# Nanobody substitutions against Fodinibius 8-oxo-dGTP diphosphatase

The starting design is a nanobody modelled on the surface of its target, 8-oxo-dGTP diphosphatase from Fodinibius.

Target sequence: MNEPESVFGHQLRLRVGGLMVEQDAILLVKLQSPVTGKTVWMPPGGGVDFGESMVEALRREFREETQTEIGVHRLLHLRELIDEPYHAVECYFEVSKITGKPSAGRDPELGDRDQLIEDVAWTAVDELDNLPFEPLDLLRKLKHWRDRSSFDIFSP

Starting nanobody: QVQLVESGGGLVQAGGSLRLSCAVSGRISSSAALGWFRQAPGKEREFVATIEWSNGRTLYADSVKGRFTISRDTAKNMVFLQMNSLKIEDTALYYCAVLYPWGPIVGGHLLIRIYWGQGTQVTVSS

This is the structural model for those sequences.
């Protein structure tokens, strides 16, 4: 029996994520896999649709996932995720909040829908080692956030 | 919100044909796949066929290959399942679905969003 997600195998996908860092904390979303039950914390983001810019996609994802409007600044990190049958390029941008109080984007009356996002929270960068945080590539950069103007986009 | 309305189910004799339709409200993301799943009484819901919205790439369950054809009409926001050479084993509630490849890979699984229709019954008689 094929898992429904397998229909997206063997294709290249572009994803974006936003790094909203304030006072040594980063805004993260908590996801739970409906298949494995495993939990992960990660920057808000998602896939870029055909015909949509990366900035448009990132603003849309922050509205949907965290109920905030954001300003999108510079690209800080690019990674490739190659894990057969899946292949993605992921681009992580510095972002700042323009409006809104960060909170999970799921309405309680939609609780019967497949709920991937369980929580939205500010998480101290110092505590990321204690969480199931993804992608691990970002840890060093987040710990050295003050030096972000000099980050090499292609290196962890 | 994405809403899905299936139609075209019914009673048909084995060897016959039926065409299911699914109308999708709202804008369908270019990264989406649309498709059909089915659930026979006492069984788990199983994959039947999908079509990627932007490029038309199709996938079929082995049990329906060569007999069923999925297609889409992007102007009308519709997806169709042409079912030929129907067998009694094809009897099931058929669900239209929209699948979005939203998320990362967690524990070997790509996190997706799925929106389900209400289902349309297909009954194949001998």

All structures and binding effects here are computed predictions, not measurements. Numbering is sequential along each chain, with no antibody scheme, and residues belong to the binder unless marked as the target's.

CDR1 hydrogen-bonds to target Asp49 and Phe50. The framework, CDR2 and part of CDR3 surround the target's N-terminal helix at Pro4, Val7 and Phe8. CDR3 also reaches target Leu31, Glu65 and Tyr86. This design is the first baseline.

## 1. Position 114

The first mutant has valine in place of Ile114, which rests against target Pro4. Predicted affinity is essentially unchanged. Valine only grazes target Leu110, suggesting that the original contact is dispensable. Isoleucine stays.

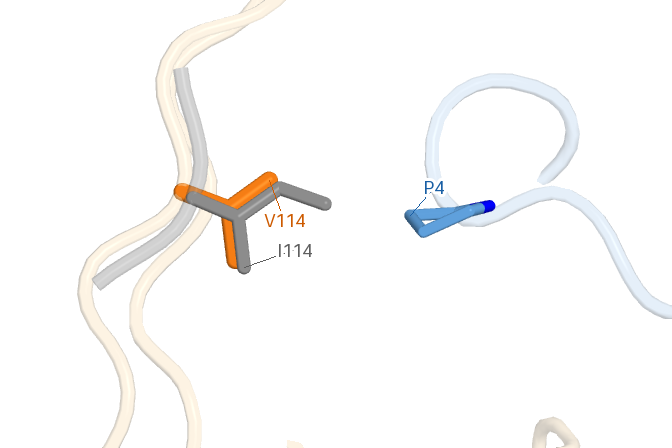
Valine (orange) in place of Ile114 (gray), with target Pro4 (blue). Throughout, dashed lines are the polar contacts of just the one model drawn; the text follows the consensus of the predictions, so the two can differ.

## 2. Positions 29, 33, 103 and 109

Threonine goes in place of Ser29, serine of Ala33, glutamine of Gly103 and asparagine of His109. The originals respectively meet target Asp49, Phe8, Arg15 (faintly) and Glu5. The mutant underperforms severely in silico and is dropped. No reliable binding pose emerges, so contacts cannot identify the cause.

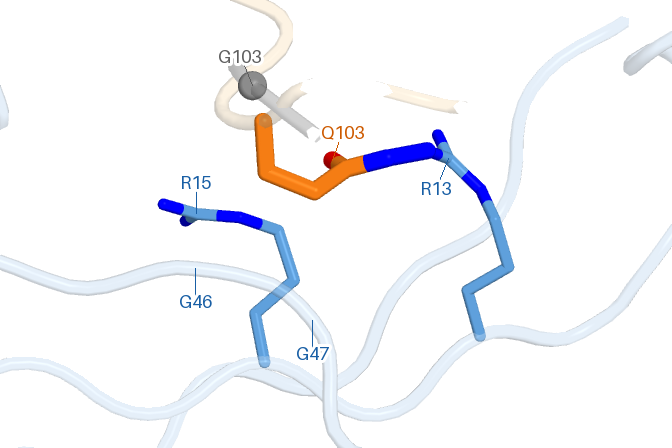
Glutamine in place of Gly103, with target Arg13, Arg15, Gly46 and Gly47.

## 3. Position 52

This mutant has asparagine in place of Glu52, which hydrogen-bonds to target Gln11. Predicted affinity is higher, and Asn52 joins the baseline.

The hydrogen bond persists, while target Pro4 trades contact with Leu99, Ile112 and Ile114 for Phe47 and Leu59. A shorter, neutral side chain may sit more comfortably beside the target's acidic N-terminal segment.

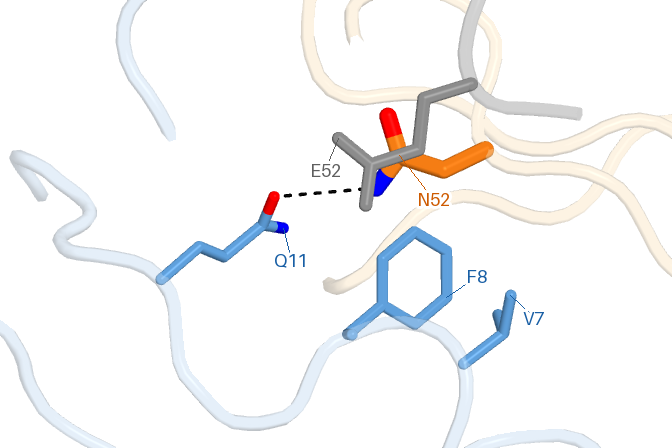
Asparagine in place of Glu52, with target Val7, Phe8 and Gln11.

## 4. Positions 32, 102, 104 and 112

Serine stands in place of Ala32, glycine of both Trp102 and Pro104, and leucine of Ile112. Trp102 lies against target Leu31, Leu116 and Ile117 and hydrogen-bonds to target Gly45 and Glu65. Pro104 touches target Leu31 and Met42, while Ile112 and, faintly, Ala32 meet target Phe8.

The mutant is level by the score, so the baseline holds. Ser32 and Leu112 preserve their contacts, but the glycines touch little. The contacts do not explain why so much lost packing is tolerated.

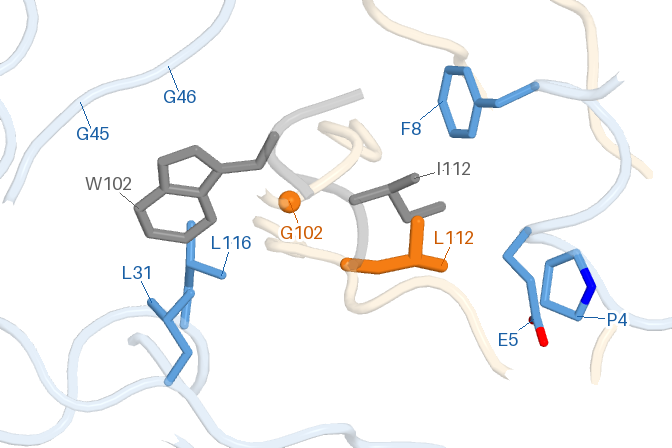
Glycine in place of Trp102 and leucine in place of Ile112, with target Glu5, Phe8, Leu31 and Leu116.

## 5. Position 102

Glycine in place of Trp102 now comes alone, removing the ring beside target Leu31 and Glu65. Predicted affinity hardly moves, and tryptophan stays. The backbone hydrogen bond to target Arg15 survives, and Leu111 picks up target Leu116, perhaps compensating in part.

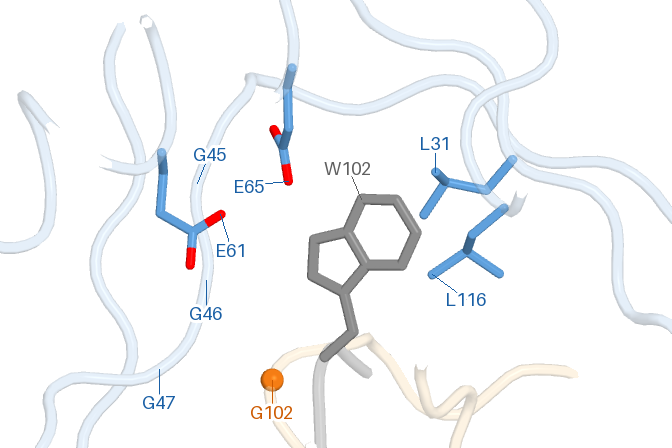
Glycine in place of Trp102, with target Leu31, Gly45, Glu65 and Leu116.

## 6. Positions 100, 107, 111 and 115

The substitutions are lysine in place of Tyr100, aspartate of both Gly107 and Tyr115, and threonine of Leu111. Tyr100 and Gly107 brush target Phe8 and Thr36 respectively, Leu111 covers target Leu31 and Ser33, and Tyr115 meets target Asp107.

The mutant ties in silico and is not kept. Binder Asp107 forms a salt bridge with target Lys38, but Lys100 nears the similarly charged target Arg60, and packing thins at 111 and 115. These effects may cancel.

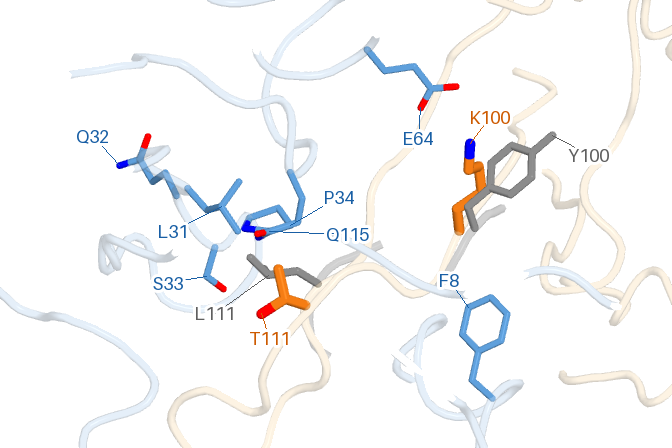
Threonine in place of Leu111 and lysine in place of Tyr100, with target Phe8, Leu31 and Ser33.

## 7. Positions 30, 99, 106 and 114

Threonine appears in place of Ser30, arginine of Leu99, leucine of Val106 and asparagine of Ile114. The originals respectively contact target Phe50, Phe8, Ser33 and, marginally, Leu110.

Predicted affinity is similar, leaving the baseline in place. Arg99 gains a salt bridge to target Glu3, possibly offset as Phe37 and Phe47 leave target Pro4 and Thr50 leaves target Val7.

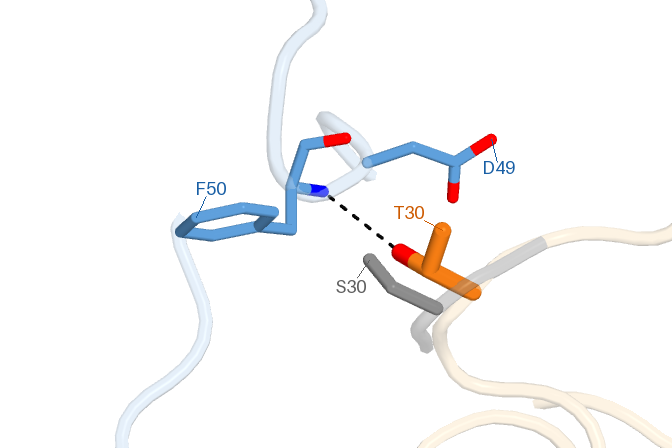
Threonine in place of Ser30, with target Asp49 and Phe50.

## 8. Positions 50, 107, 112 and 115

This mutant carries asparagine in place of both Thr50 and Gly107, leucine of Ile112 and isoleucine of Tyr115. In that order, the originals touch target Val7, Thr36 (lightly), Phe8 and Asp107.

By the score it is comparable, and the baseline stands. Asn50 adds a hydrogen bond to the target Pro4 backbone while Ile115 loses steady contact, plausibly an even trade.

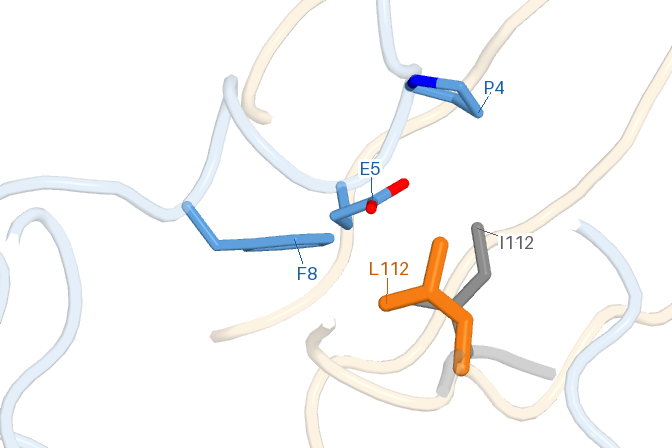
Leucine in place of Ile112, with target Pro4, Glu5 and Phe8.

## 9. Position 104

Glycine goes in place of Pro104, which lies against target Leu31 and Met42. The mutant matches the baseline in silico and is set aside. Glycine merely skims target Leu81 and Glu90, so this proline ring appears nonessential.

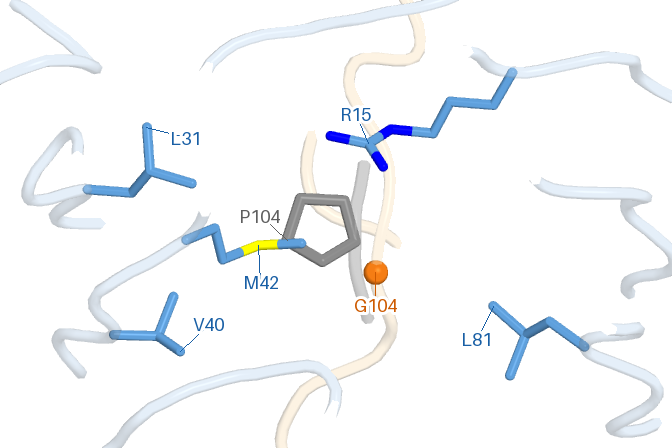
Glycine in place of Pro104, with target Leu31, Met42 and Leu81.

## 10. Position 102

Here histidine is in place of Trp102, the neighbour of target Leu31, Glu65, Leu116 and Ile117. Predicted affinity holds steady, as does the baseline. Histidine keeps the hydrogen bond to target Glu65 and some packing, though glycine's result suggests that neither is required.

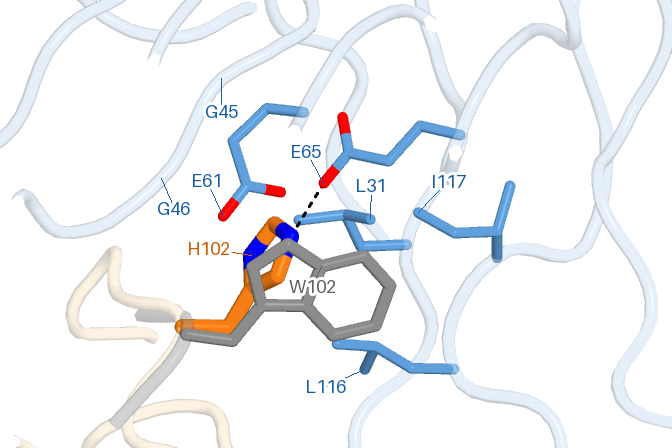
Histidine in place of Trp102, with target Leu31, Glu65, Leu116 and Ile117.

## 11. Positions 30, 55, 103 and 104

Tyrosine goes in place of Ser30 and Asn55, which hydrogen-bond to target Phe50 and Gln11 respectively. Aspartate goes in place of Gly103, which grazes target Arg13 and Arg15, and of Pro104, which meets target Leu31 and Met42.

The mutant is far inferior by the score and is discarded. Asp103 forms a salt bridge with target Arg13, but Asp104 finds no stable partner, and hydrogen bonds from positions 30, 52 and 55 vanish. Those losses, or the cost of partly burying two carboxylates, may be responsible.

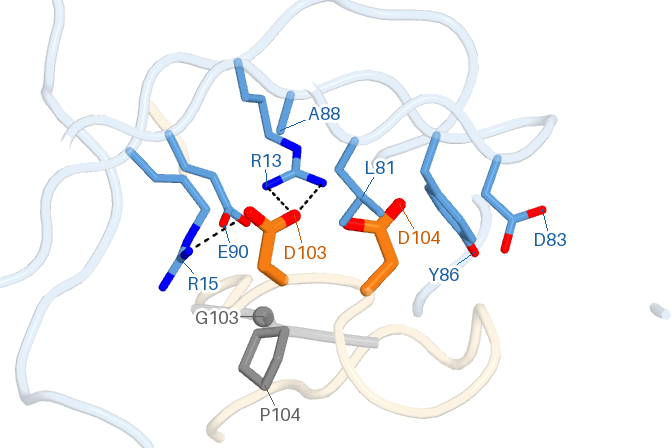
Aspartate in place of Gly103 and Pro104, with target Arg13, Arg15, Asp83 and Glu90.

## 12. Position 111

Isoleucine sits in place of Leu111, which covers target Leu31 and Ser33. No clear difference appears in silico, so leucine remains. The isomer exchanges target Leu31 for target Leu116, apparently an equivalent hydrophobic contact.

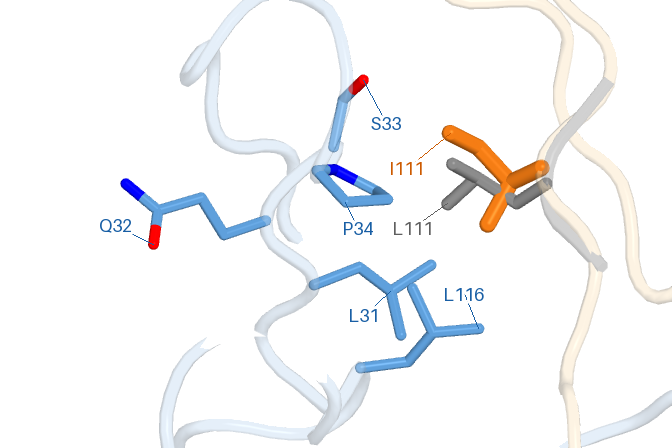
Isoleucine in place of Leu111, with target Leu31, Ser33 and Leu116.

## 13. Positions 31, 51, 102 and 115

This mutant has asparagine in place of Ser31, leucine of Ile51, phenylalanine of Trp102 and tryptophan of Tyr115. The originals respectively meet target Asp49, Val7 (faintly), the patch around Leu31, and Asp107. It outperforms the baseline in silico, and all four substitutions are carried forward.

Asn31 keeps target Asp49 and adds a hydrogen bond to the target Val48 backbone. Trp115 gains one to target Asp107, as does Asn52 to the target Val7 backbone. Phe102 retains the packing without side-chain hydrogen bonds, and Leu51 stays peripheral. The new bonds may explain the gain, but no substitution is isolated.

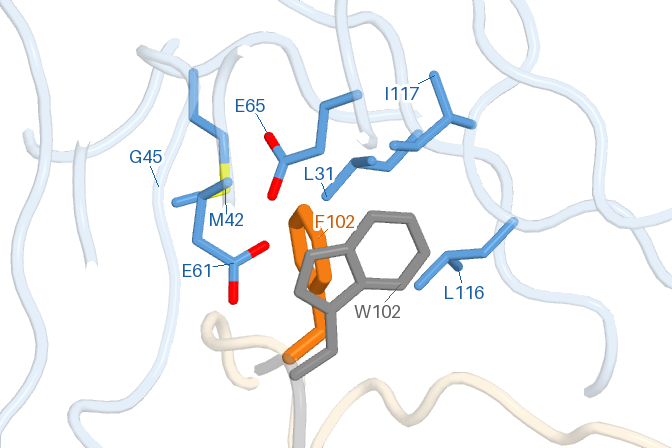
Phenylalanine in place of Trp102, with target Leu31, Glu65, Leu116 and Ile117.

## 14. Position 101

Valine stands in place of Pro101, which nestles against target Phe8 and Arg13. Predicted affinity is lower, so proline stays. Valine touches the same residues, leaving the drop unexplained by contacts. Proline's restricted backbone may help hold CDR3 in shape.

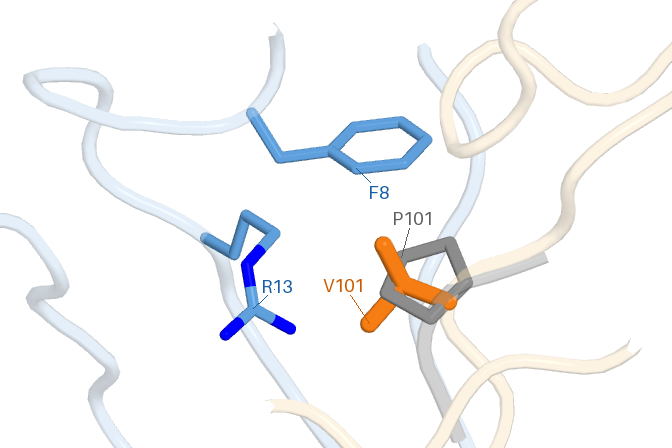
Valine in place of Pro101, with target Phe8 and Arg13.

## 15. Positions 27, 33, 105 and 114

Aspartate comes in place of Arg27, proline of Ala33, asparagine of Ile105 and arginine of Ile114. Ala33 meets target Phe8, and Ile105 rests on target Leu81, Asp83 and Tyr86. Arg27 and Ile114 only brush target Asp49 and Leu110 respectively.

Predicted affinity is far lower, and the mutant is dropped. With no dependable pose, the cause is uncertain. Proline might distort CDR1, or asparagine might suit the largely hydrophobic site at 105 poorly.

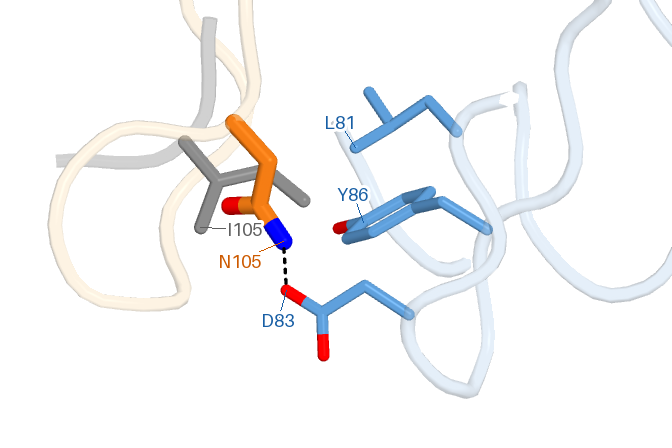
Asparagine in place of Ile105, with target Leu81, Asp83 and Tyr86.

## 16. Position 57

Asparagine is in place of Arg57, which hydrogen-bonds to the target Gly9 backbone. The two designs are about equal by the score, and arginine stays. That bond disappears, but Ser54 gains one to target Gln11, possibly making up for it.

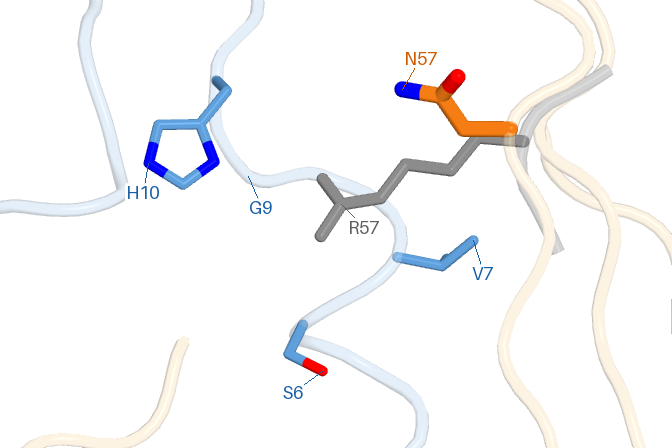
Asparagine in place of Arg57, with target Val7 and Gly9.

## 17. Positions 57, 100, 111 and 113

Tyrosine goes in place of both Arg57 and Leu111, valine of Tyr100 and isoleucine of Arg113. Arg57 bonds to target Gly9, Tyr100 grazes target Phe8, and Leu111 and Arg113 share target Leu116.

The mutant underperforms in silico and is not kept. Tyr57 loses the hydrogen bond, Tyr111 swaps target Leu116 for target Val40, and Phe102 loses its backbone bond to target Arg15. Extra bulk at 111 may displace CDR3, though any of the four could contribute.

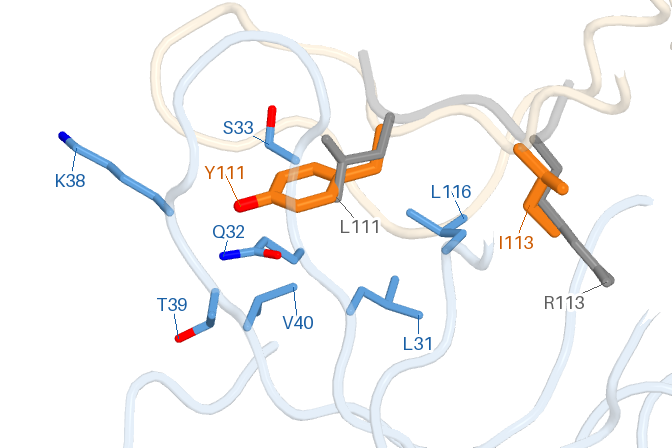
Tyrosine in place of Leu111 and isoleucine in place of Arg113, with target Leu31, Val40 and Leu116.

## The final design and what the predictions favor

Mutant 13 is the best overall, carrying Asn31, Leu51, Asn52, Phe102 and Trp115. Its predicted affinity is far higher than the starting design's, and its interface is modelled with moderate confidence.

Final nanobody: QVQLVESGGGLVQAGGSLRLSCAVSGRISSNAALGWFRQAPGKEREFVATLNWSNGRTLYADSVKGRFTISRDTAKNMVFLQMNSLKIEDTALYYCAVLYPFGPIVGGHLLIRIWWGQGTQVTVSS

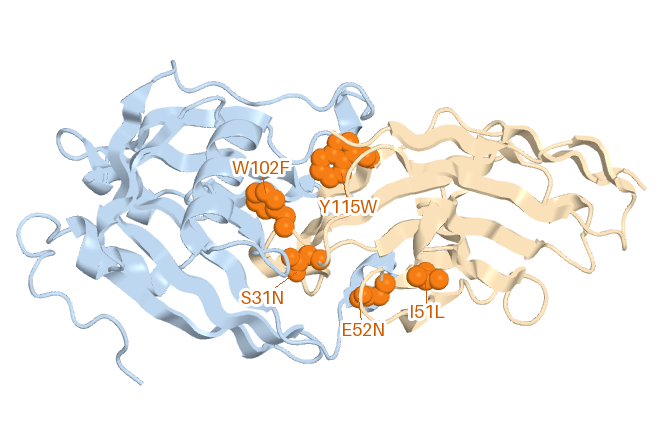
The final complex, with the target pale blue, the binder pale orange and side chains that differ from the start as orange spheres.

The predictions favor hydrophobic cover for the target's N-terminal helix, supplied by Ala33, Phe37, Phe47, Leu99, Pro101, Leu110 and Ile112, with Ile105 against target Leu81 and Tyr86. Single substitutions most directly support proline at 101 and neutral asparagine at 52, beside target Gln11. Hydrogen-bond donors Asn31 and Trp115, facing target Asp49 and Asp107, are favored as part of a group with Leu51 and Phe102.

Positions 102 and 104 tolerate glycine despite their packing, and 111 accepts leucine or isoleucine. Added salt bridges bring no net predicted gain in the combinations tried. The predictions argue against valine at 101. Less certainly, because these substitutions come in groups, they also disfavor replacing the small Ala33 or Gly103, aspartate at 104, a polar residue at 105 and tyrosine at 111.